Trading Side Chains on a Small Binder for an NmrA-like Domain

The target is an NmrA-like domain from the Pentapetalae, a large group of flowering plants, and the sequence used here may be one domain of a longer protein. Proteins of this family typically share a fold that binds dinucleotide cofactors.

Target sequence: MTENSKILIIEVTGNLGHEIAKASLQYSHPTFTLVRDSAFSDPLKSLKLQSLQNFGATLFKGSLEDEASLIEAVKKVDGVICTVSAKQVLDQKLLIKVIKQVGSIRF

The binder is a 70-residue miniprotein.

Starting design: HSEYKKRLLYIVIDEGEIEYDEIDVEVEKEYDEDGEPSFILVTIDVKYKNPKRVAKEIIKLFEKYKKLLN

Predicted structure:
């Protein structure tokens, strides 16, 4: 049997994304998220991130605008869950591009 | 270099219009050059009153579609 799937969850400081990350941990998935440095400057976001880390989440430094950080994060997981706002539609296109690249890697 | 292909499940949560307590799921498979699935896109439209319940449903959907991908 393979281990439980590793899940990267994008936008874990919003209400739904935070609860998705908590549920992922509750169902015993290794859980990862991508956080930008600015998230730690917001007290509410920082508290949510600390809570997830305390539940066992792994925080990767990066952002949806940083293609290299996305590639490295996506390479480490078996699936990606992304919550989207209207502001992030363009960032979603970059994420899809990265997912296709990682899914097509051949050496 | 190592050769490998990774089957990824990608779930997009689209917080949609005012549709009470409804989750609408659309599933799209993406295929590589060899005709094998490389990832699955699941789009979930959700209007949520209870984010804890919806979050659990989303993880269960992840588990369901990940098994189908494997």
């Amino acid at each position: 049997m393979t281990e439980n799937s590793k899940i990267l969850i994008i936008e874990v400081t919003g209400n739904l994304g935070h609860e998705i990350a908590k549920a992922s941990l509750q169902y015993s998935h290794p859980t990862f998220t991508l956080v930008r440095d600015s998230a730690f400057s917001d007290p509410l976001k920082s508290l949510k991130l600390q809570s997830l880390q305390n539940f066992g989440a792994t925080l990767f430094k990066g952002s949806l605008e940083d293609e290299a950080s996305l590639i490295e994060a996506v390479k480490k997981v078996d699936g990606v869950i992304c919550t989207v706002s209207a502001k992030q539609v363009l960032d979603q296109k970059l994420l899809i591009k990265v997912i296709k690249q990682v899914g097509s890697i051949r050496f | 270099h190592s050769e490998y292909k990774k089957r990824l499940l990608y779930i997009v949560i689209d917080e949609g219009e005012i549709e009470y307590d409804e989750i609408d799921v659309e599933v799209e498979k993406e295929y590589d050059e060899d005709g094998e699935p490389s990832f699955i896109l699941v789009t979930i439209d959700v209007k949520y009153k209870n984010p804890k319940r919806v979050a659990k449903e989303i993880i269960k959907l992840f588990e369901k579609y990940k098994k189908l991908l494997n």

In the starting pose, the binder lays its first strand, residues 8 to 13, alongside a target strand running from Val80 to Ser85, and the two backbones hydrogen-bond to each other. Its second helix covers target helix residues such as Leu16, Glu19, Ile20 and Tyr27. Phe62, near the end of that helix, rests on Ser5, Ile7, Gly79 and Ile81. At another edge, the binder's Asp34 forms a salt bridge with the target's Arg106.

Every structure here is a computer model, and every verdict on a substitution is a calculation, not a laboratory measurement. Each trial changes the parent, meaning the best design so far, and a substitution is carried forward only if it comes out ahead.

Trial 1. What happens when tyrosine 4, in the binder's first helix, is changed to glycine? Result: the substitution is predicted to be tolerated, level with the parent, which stays as it was. Tyr4 only grazes the target's Ile105, Arg106 and Phe107, and Gly4 still lightly meets Ile105 and Phe107. The Asp34 salt bridge with Arg106 disappears from the model too. Perhaps the aromatic ring matters little here because it had so little contact to lose.

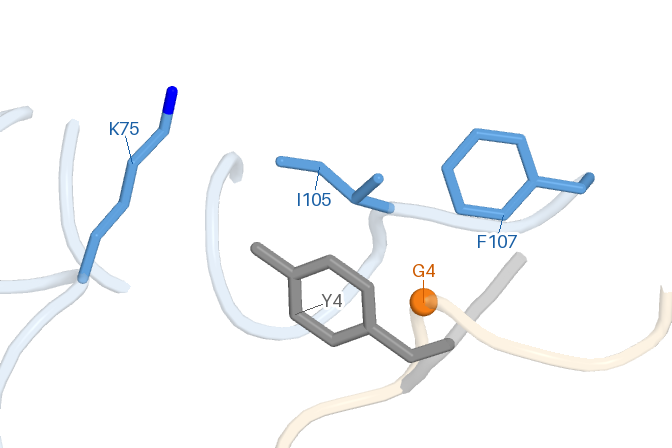
Tyrosine 4 to glycine, with the old side chain gray, the new one orange and target residues Lys75, Ile105 and Phe107 blue. The close-ups each come from a single predicted structure, whose polar contacts are dashed; the description keeps to bonds found in a majority of the models.

Trial 2. What does leucine 9 to tryptophan do, on the first strand? Result: predicted binding is stronger, and Trp9 becomes part of the parent. Leu9 was listed only for backbone hydrogen bonds with the target's Asp78 and Val80. Trp9 instead rests against Val74, Val80, Ile99, Val102 and Gly103. A large aromatic surface plausibly suits this mostly nonpolar patch. The whole pose shifts, however, and neighboring contacts change with it, so the gain may not belong to the new ring alone.

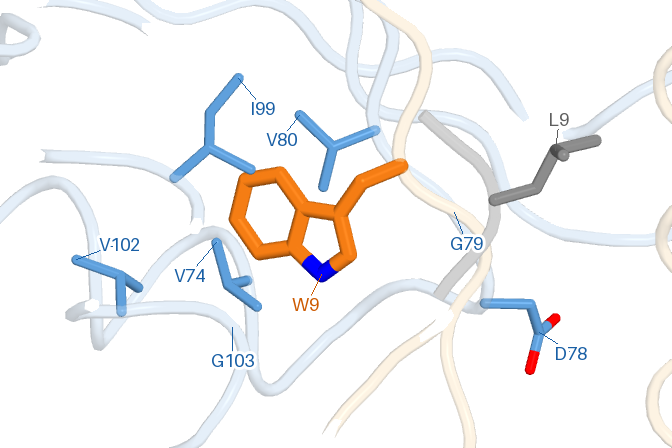
Leucine 9 to tryptophan, with target residues Val74, Asp78, Gly79, Val80, Ile99, Val102 and Gly103.

Trial 3. On the second helix, how does glutamate 63 to tryptophan fare? Result: it matches the parent in the prediction, so Glu63 stays. Glu63 hydrogen-bonds to the target's His29 and lies against it. Trp63 keeps the touch but loses the hydrogen bond. Broad aromatic contact may make up for the lost polar one, though small gains elsewhere, including Ile59 on Ile20, could also contribute.

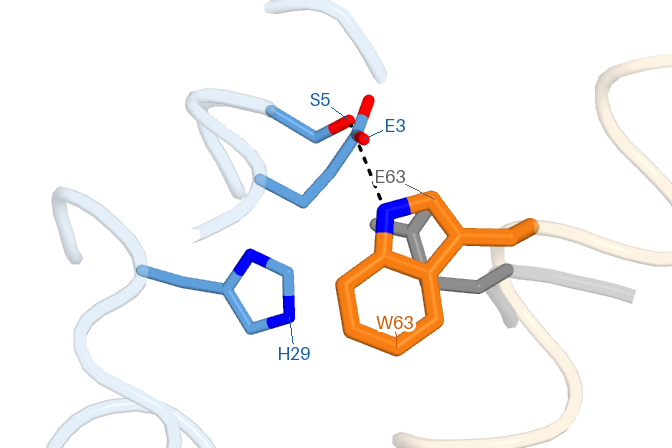
Glutamate 63 to tryptophan, with target residues Ser5 and His29 and the binder's own Glu3.

Trial 4. Can tyrosine 48, in the loop before the second helix, become phenylalanine? Result: the substitution is expected to hurt, and the parent keeps Tyr48. The two side chains differ only by a hydroxyl group, and both rest on the target's Leu16, so the local contacts do not explain the drop. Farther away, Trp9 loses Val102 and Gly103, which may be part of the cost.

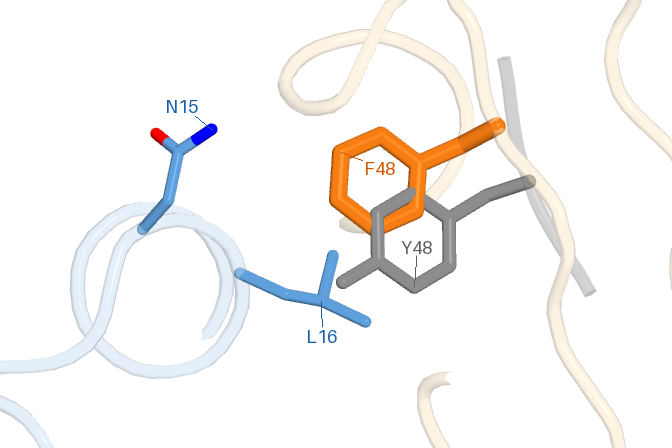
Tyrosine 48 to phenylalanine, with target residues Asn15 and Leu16.

Trial 5. What if lysine 5, in the first helix, has its charge reversed by a change to glutamate? Result: the prediction puts it even with the parent, and Lys5 is retained. Lys5 makes a salt bridge with the target's Asp78, whereas Glu5 only skims that residue and carries the same negative charge. Tyr4 also loses Arg106, but Lys6 gains a hydrogen bond to the backbone of Lys75. Such rearrangements may offset the lost charge pair.

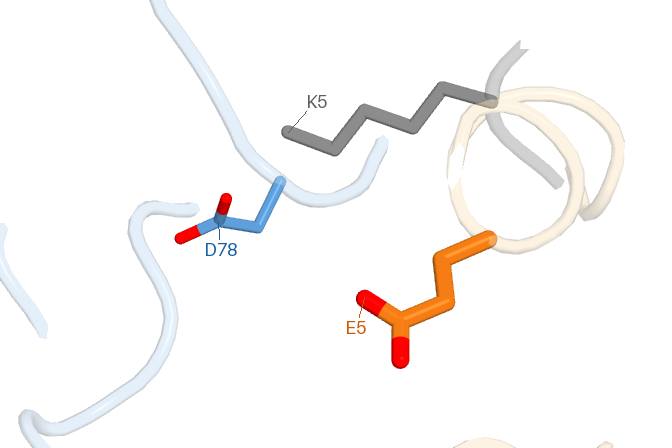
Lysine 5 to glutamate, with the old binder laid onto the new pose and target residue Asp78.

Trial 6. Does glutamate 36 to tyrosine, in a loop, alter the outcome? Result: no clear change is predicted, and the parent stands. Glu36 comes only faintly near the target's Arg106, and Tyr36 has no lasting contact with the target. An attraction between opposite charges is possible on paper, but here it is probably too slight to count.

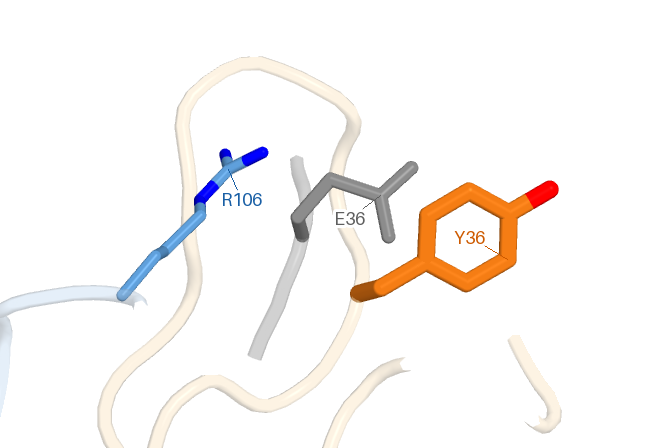
Glutamate 36 to tyrosine, with target residue Arg106.

Trial 7. Back on the first strand, what does tyrosine 10 to leucine do? Result: the substitution is predicted to be advantageous, and Leu10 joins Trp9 in the parent. Both versions keep the backbone hydrogen bonds with the target's Val80 and Cys82, and both side chains lie on Ile81. One plausible reason is that a fully nonpolar side chain suits Ile81 better than one carrying a polar hydroxyl. Phe62 also picks up Ile81, while Pro51 lets go of Glu19.

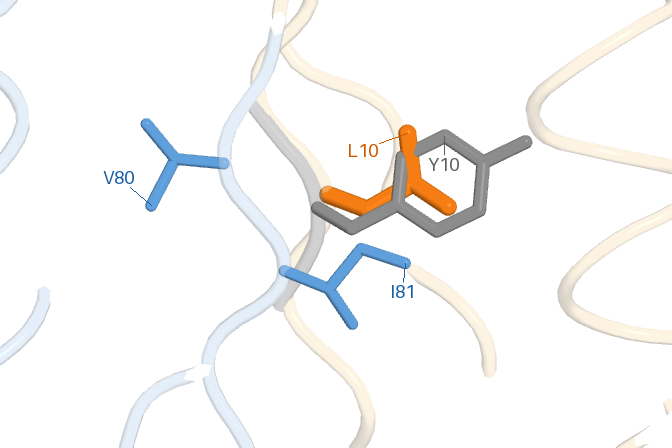
Tyrosine 10 to leucine, with target residues Val80 and Ile81.

Trial 8. Is lysine 6 to arginine, in the first helix, a meaningful swap? Result: it scores neither above nor below the parent, which remains in place. Both side chains are positively charged, and both only just reach the target's Asp78. With the charge kept and the contact so light, little difference would be expected.

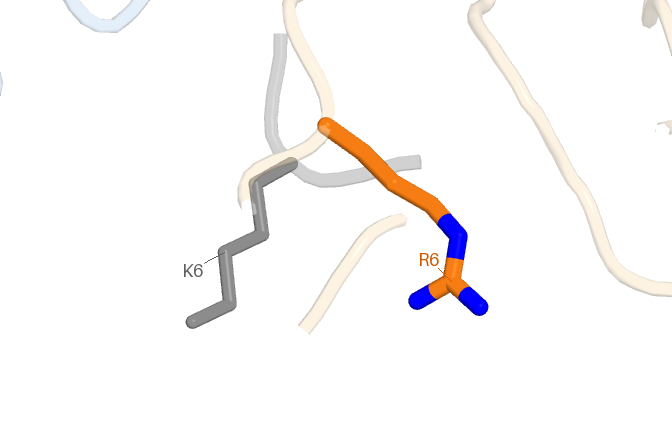
Lysine 6 to arginine, with no target residue close enough to be drawn.

Trial 9. What follows when phenylalanine 62, on the second helix, becomes glutamine? Result: the model calls it a tie, so Phe62 stays. Phe62 covers the target's Ser5, Ile7, Gly79 and Ile81, while Gln62 keeps only Ile7 and Ile81. Arg7 also loses its hydrogen bonds to the backbone of Val74 and Val77. A new hydrogen bond from Glu63 to Ser5 might compensate in part, but the contacts do not really explain why so much loss costs so little.

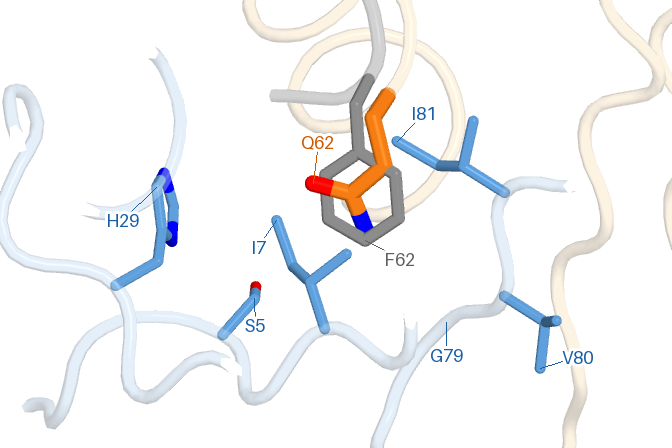
Phenylalanine 62 to glutamine, with target residues Ser5, Ile7, His29, Gly79, Val80 and Ile81.

Trial 10. Does tyrosine 4 to phenylalanine, in the first helix, make a difference? Result: it is predicted to be tolerated without a gain, and the parent is unchanged. Tyr4 now rests on the target's Arg106, and Phe4 does the same. The hydroxyl seems to add little at this position.

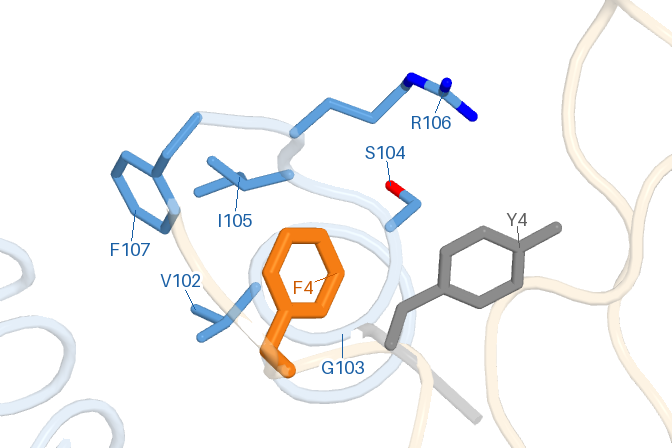
Tyrosine 4 to phenylalanine, with target residues Val102, Gly103, Ser104, Ile105, Arg106 and Phe107.

Trial 11. At the start of the second helix, what does proline 51 to alanine do? Result: the two versions come out equal in the prediction, and Pro51 remains. Each makes only passing contact with the target's Asn15, Leu16 and Glu19. Swapping one small nonpolar side chain for another probably changes little at the interface.

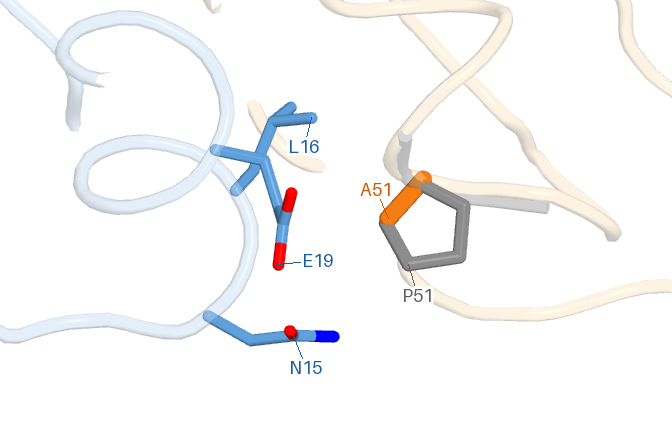
Proline 51 to alanine, with target residues Asn15, Leu16 and Glu19.

Trial 12. What happens if valine 12, on the first strand, is cut back to glycine? Result: predicted binding is weaker, and Val12 is kept. Val12 reaches the target's Ile20 and Thr83, and its backbone pairs with Cys82 and Val84. Gly12 keeps that pairing, and its backbone adds a hydrogen bond to Gln92, but the side-chain contacts are gone. Losing that nonpolar surface is a likely cause, although Trp9 also gives up Val102 and Gly103.

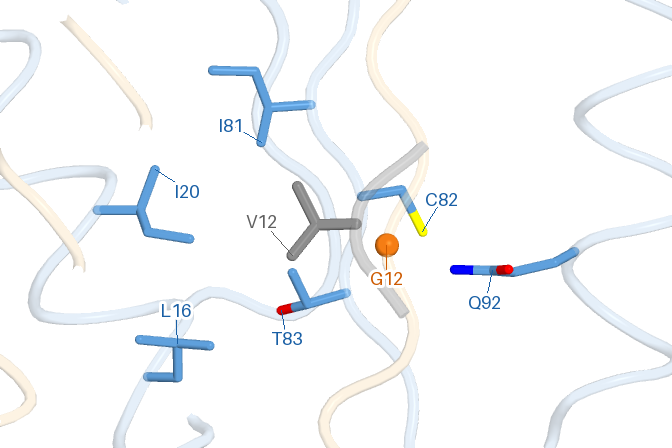
Valine 12 to glycine, with target residues Leu16, Ile20, Ile81, Cys82, Thr83 and Gln92.

Trial 13. How does glutamate 17 to lysine, in the loop after the first strand, compare? Result: the charge reversal leaves the prediction where it was, and the parent carries on. Glu17 lightly meets the target's Asn15, and Lys17 has no steady partner there. Asn15 is uncharged, which may be why the sign of the charge matters little.

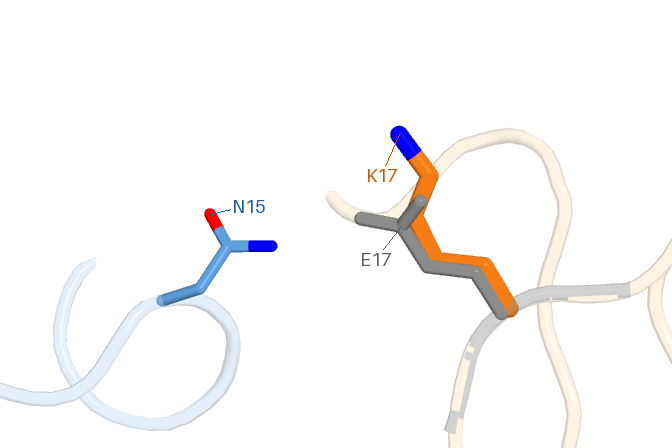
Glutamate 17 to lysine, with target residue Asn15.

Trial 14. And valine 12 to methionine, on the first strand? Result: the substitution is predicted to be severely damaging, falling far behind the parent, so Val12 stays. Met12 touches the target's Cys82 and Gln92 but loses Ile20, Thr83 and the backbone hydrogen bonds with Cys82 and Val84. The longer side chain may not fit without disturbing the strand pairing. Arg7 also loses Phe107, and Trp9 loses Val74.

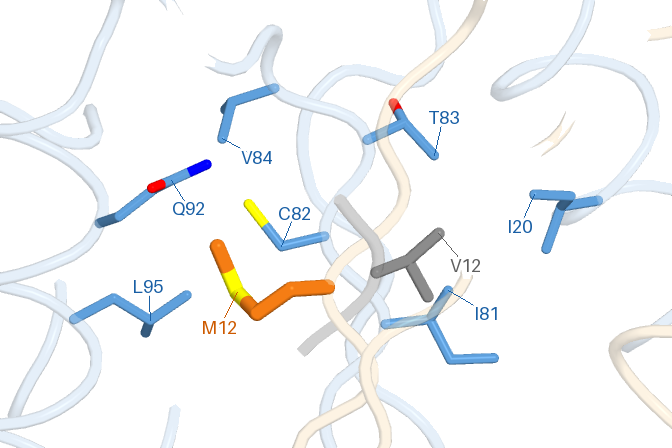
Valine 12 to methionine, with target residues Ile20, Ile81, Cys82, Thr83, Val84, Gln92 and Leu95.

Trial 15. Could leucine 10, on the first strand, be phenylalanine instead? Result: it draws level with the parent in the prediction, and Leu10 is retained. Phe10 keeps the same backbone pairing with the target's Val80 and Cys82 and the same contact with Ile81. Both side chains are nonpolar, which may be what this spot mainly asks for.

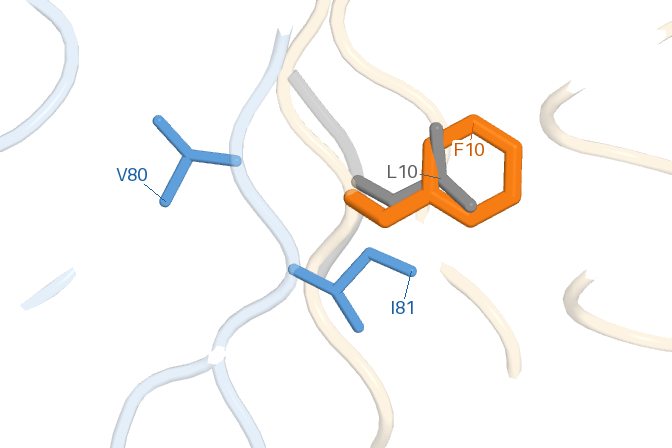
Leucine 10 to phenylalanine, with target residues Val80 and Ile81.

Trial 16. What does tyrosine 4 to tryptophan do in the first helix? Result: no real shift is predicted, and Tyr4 stays. Tyr4 rests on the target's Arg106, while Trp4 has no steady contact with the target. That contact appears to carry little weight.

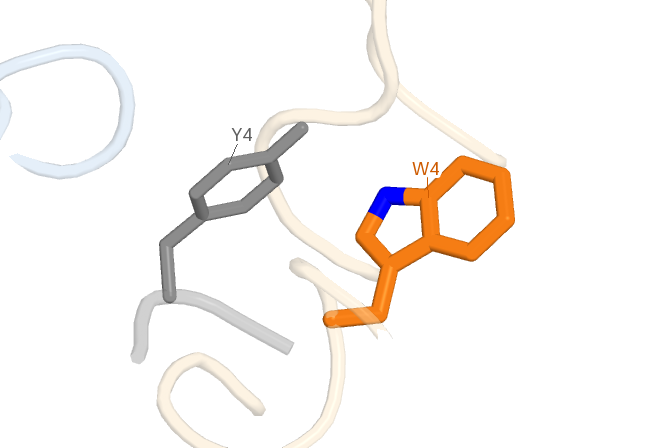
Tyrosine 4 to tryptophan, with the old binder laid onto the new pose and no target residue close enough to be drawn.

The best design overall is the parent from trial 7, which carries two substitutions, leucine 9 to tryptophan and tyrosine 10 to leucine. It scores far above the starting design, and its modelled interface is a confident one.

Final design: HSEYKKRLWLIVIDEGEIEYDEIDVEVEKEYDEDGEPSFILVTIDVKYKNPKRVAKEIIKLFEKYKKLLN

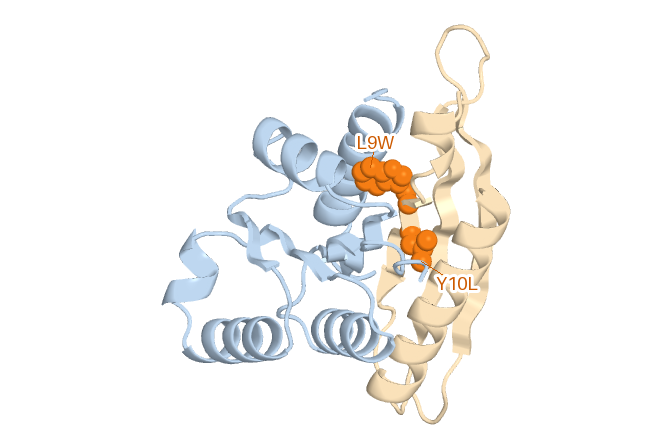
The whole final complex, with the target pale blue, the binder pale orange and the side chains that differ from the start shown as orange spheres.

What does this target want from a binder? The predictions favor a first strand that pairs with the target's edge from Asp78 to Ala86 and offers mostly nonpolar side chains. Position 9 favors a broad aromatic such as tryptophan against Val74, Val80, Ile99, Val102 and Gly103, though only leucine was compared with it and the pose moved. Position 10 favors a nonpolar side chain over Ile81: leucine beats tyrosine, and phenylalanine equals leucine. Position 12 is the most demanding of those tested. It favors valine, with glycine predicted to be worse and methionine far worse, so both are best avoided. At position 48, tyrosine is favored over phenylalanine, for reasons the contacts leave unclear.

Elsewhere the predictions are forgiving. Position 4 accepts glycine, phenylalanine or tryptophan, and the single changes tried at 5, 6, 17, 36, 51, 62 and 63 bring no clear gain or loss. Untested contacts, such as Ala55 on Glu19 and Ile20, Ile59 on Ala23, Ser24 and Tyr27, and the salt bridge from Asp32 to Arg106, look worth keeping, but no trial shows how much they matter.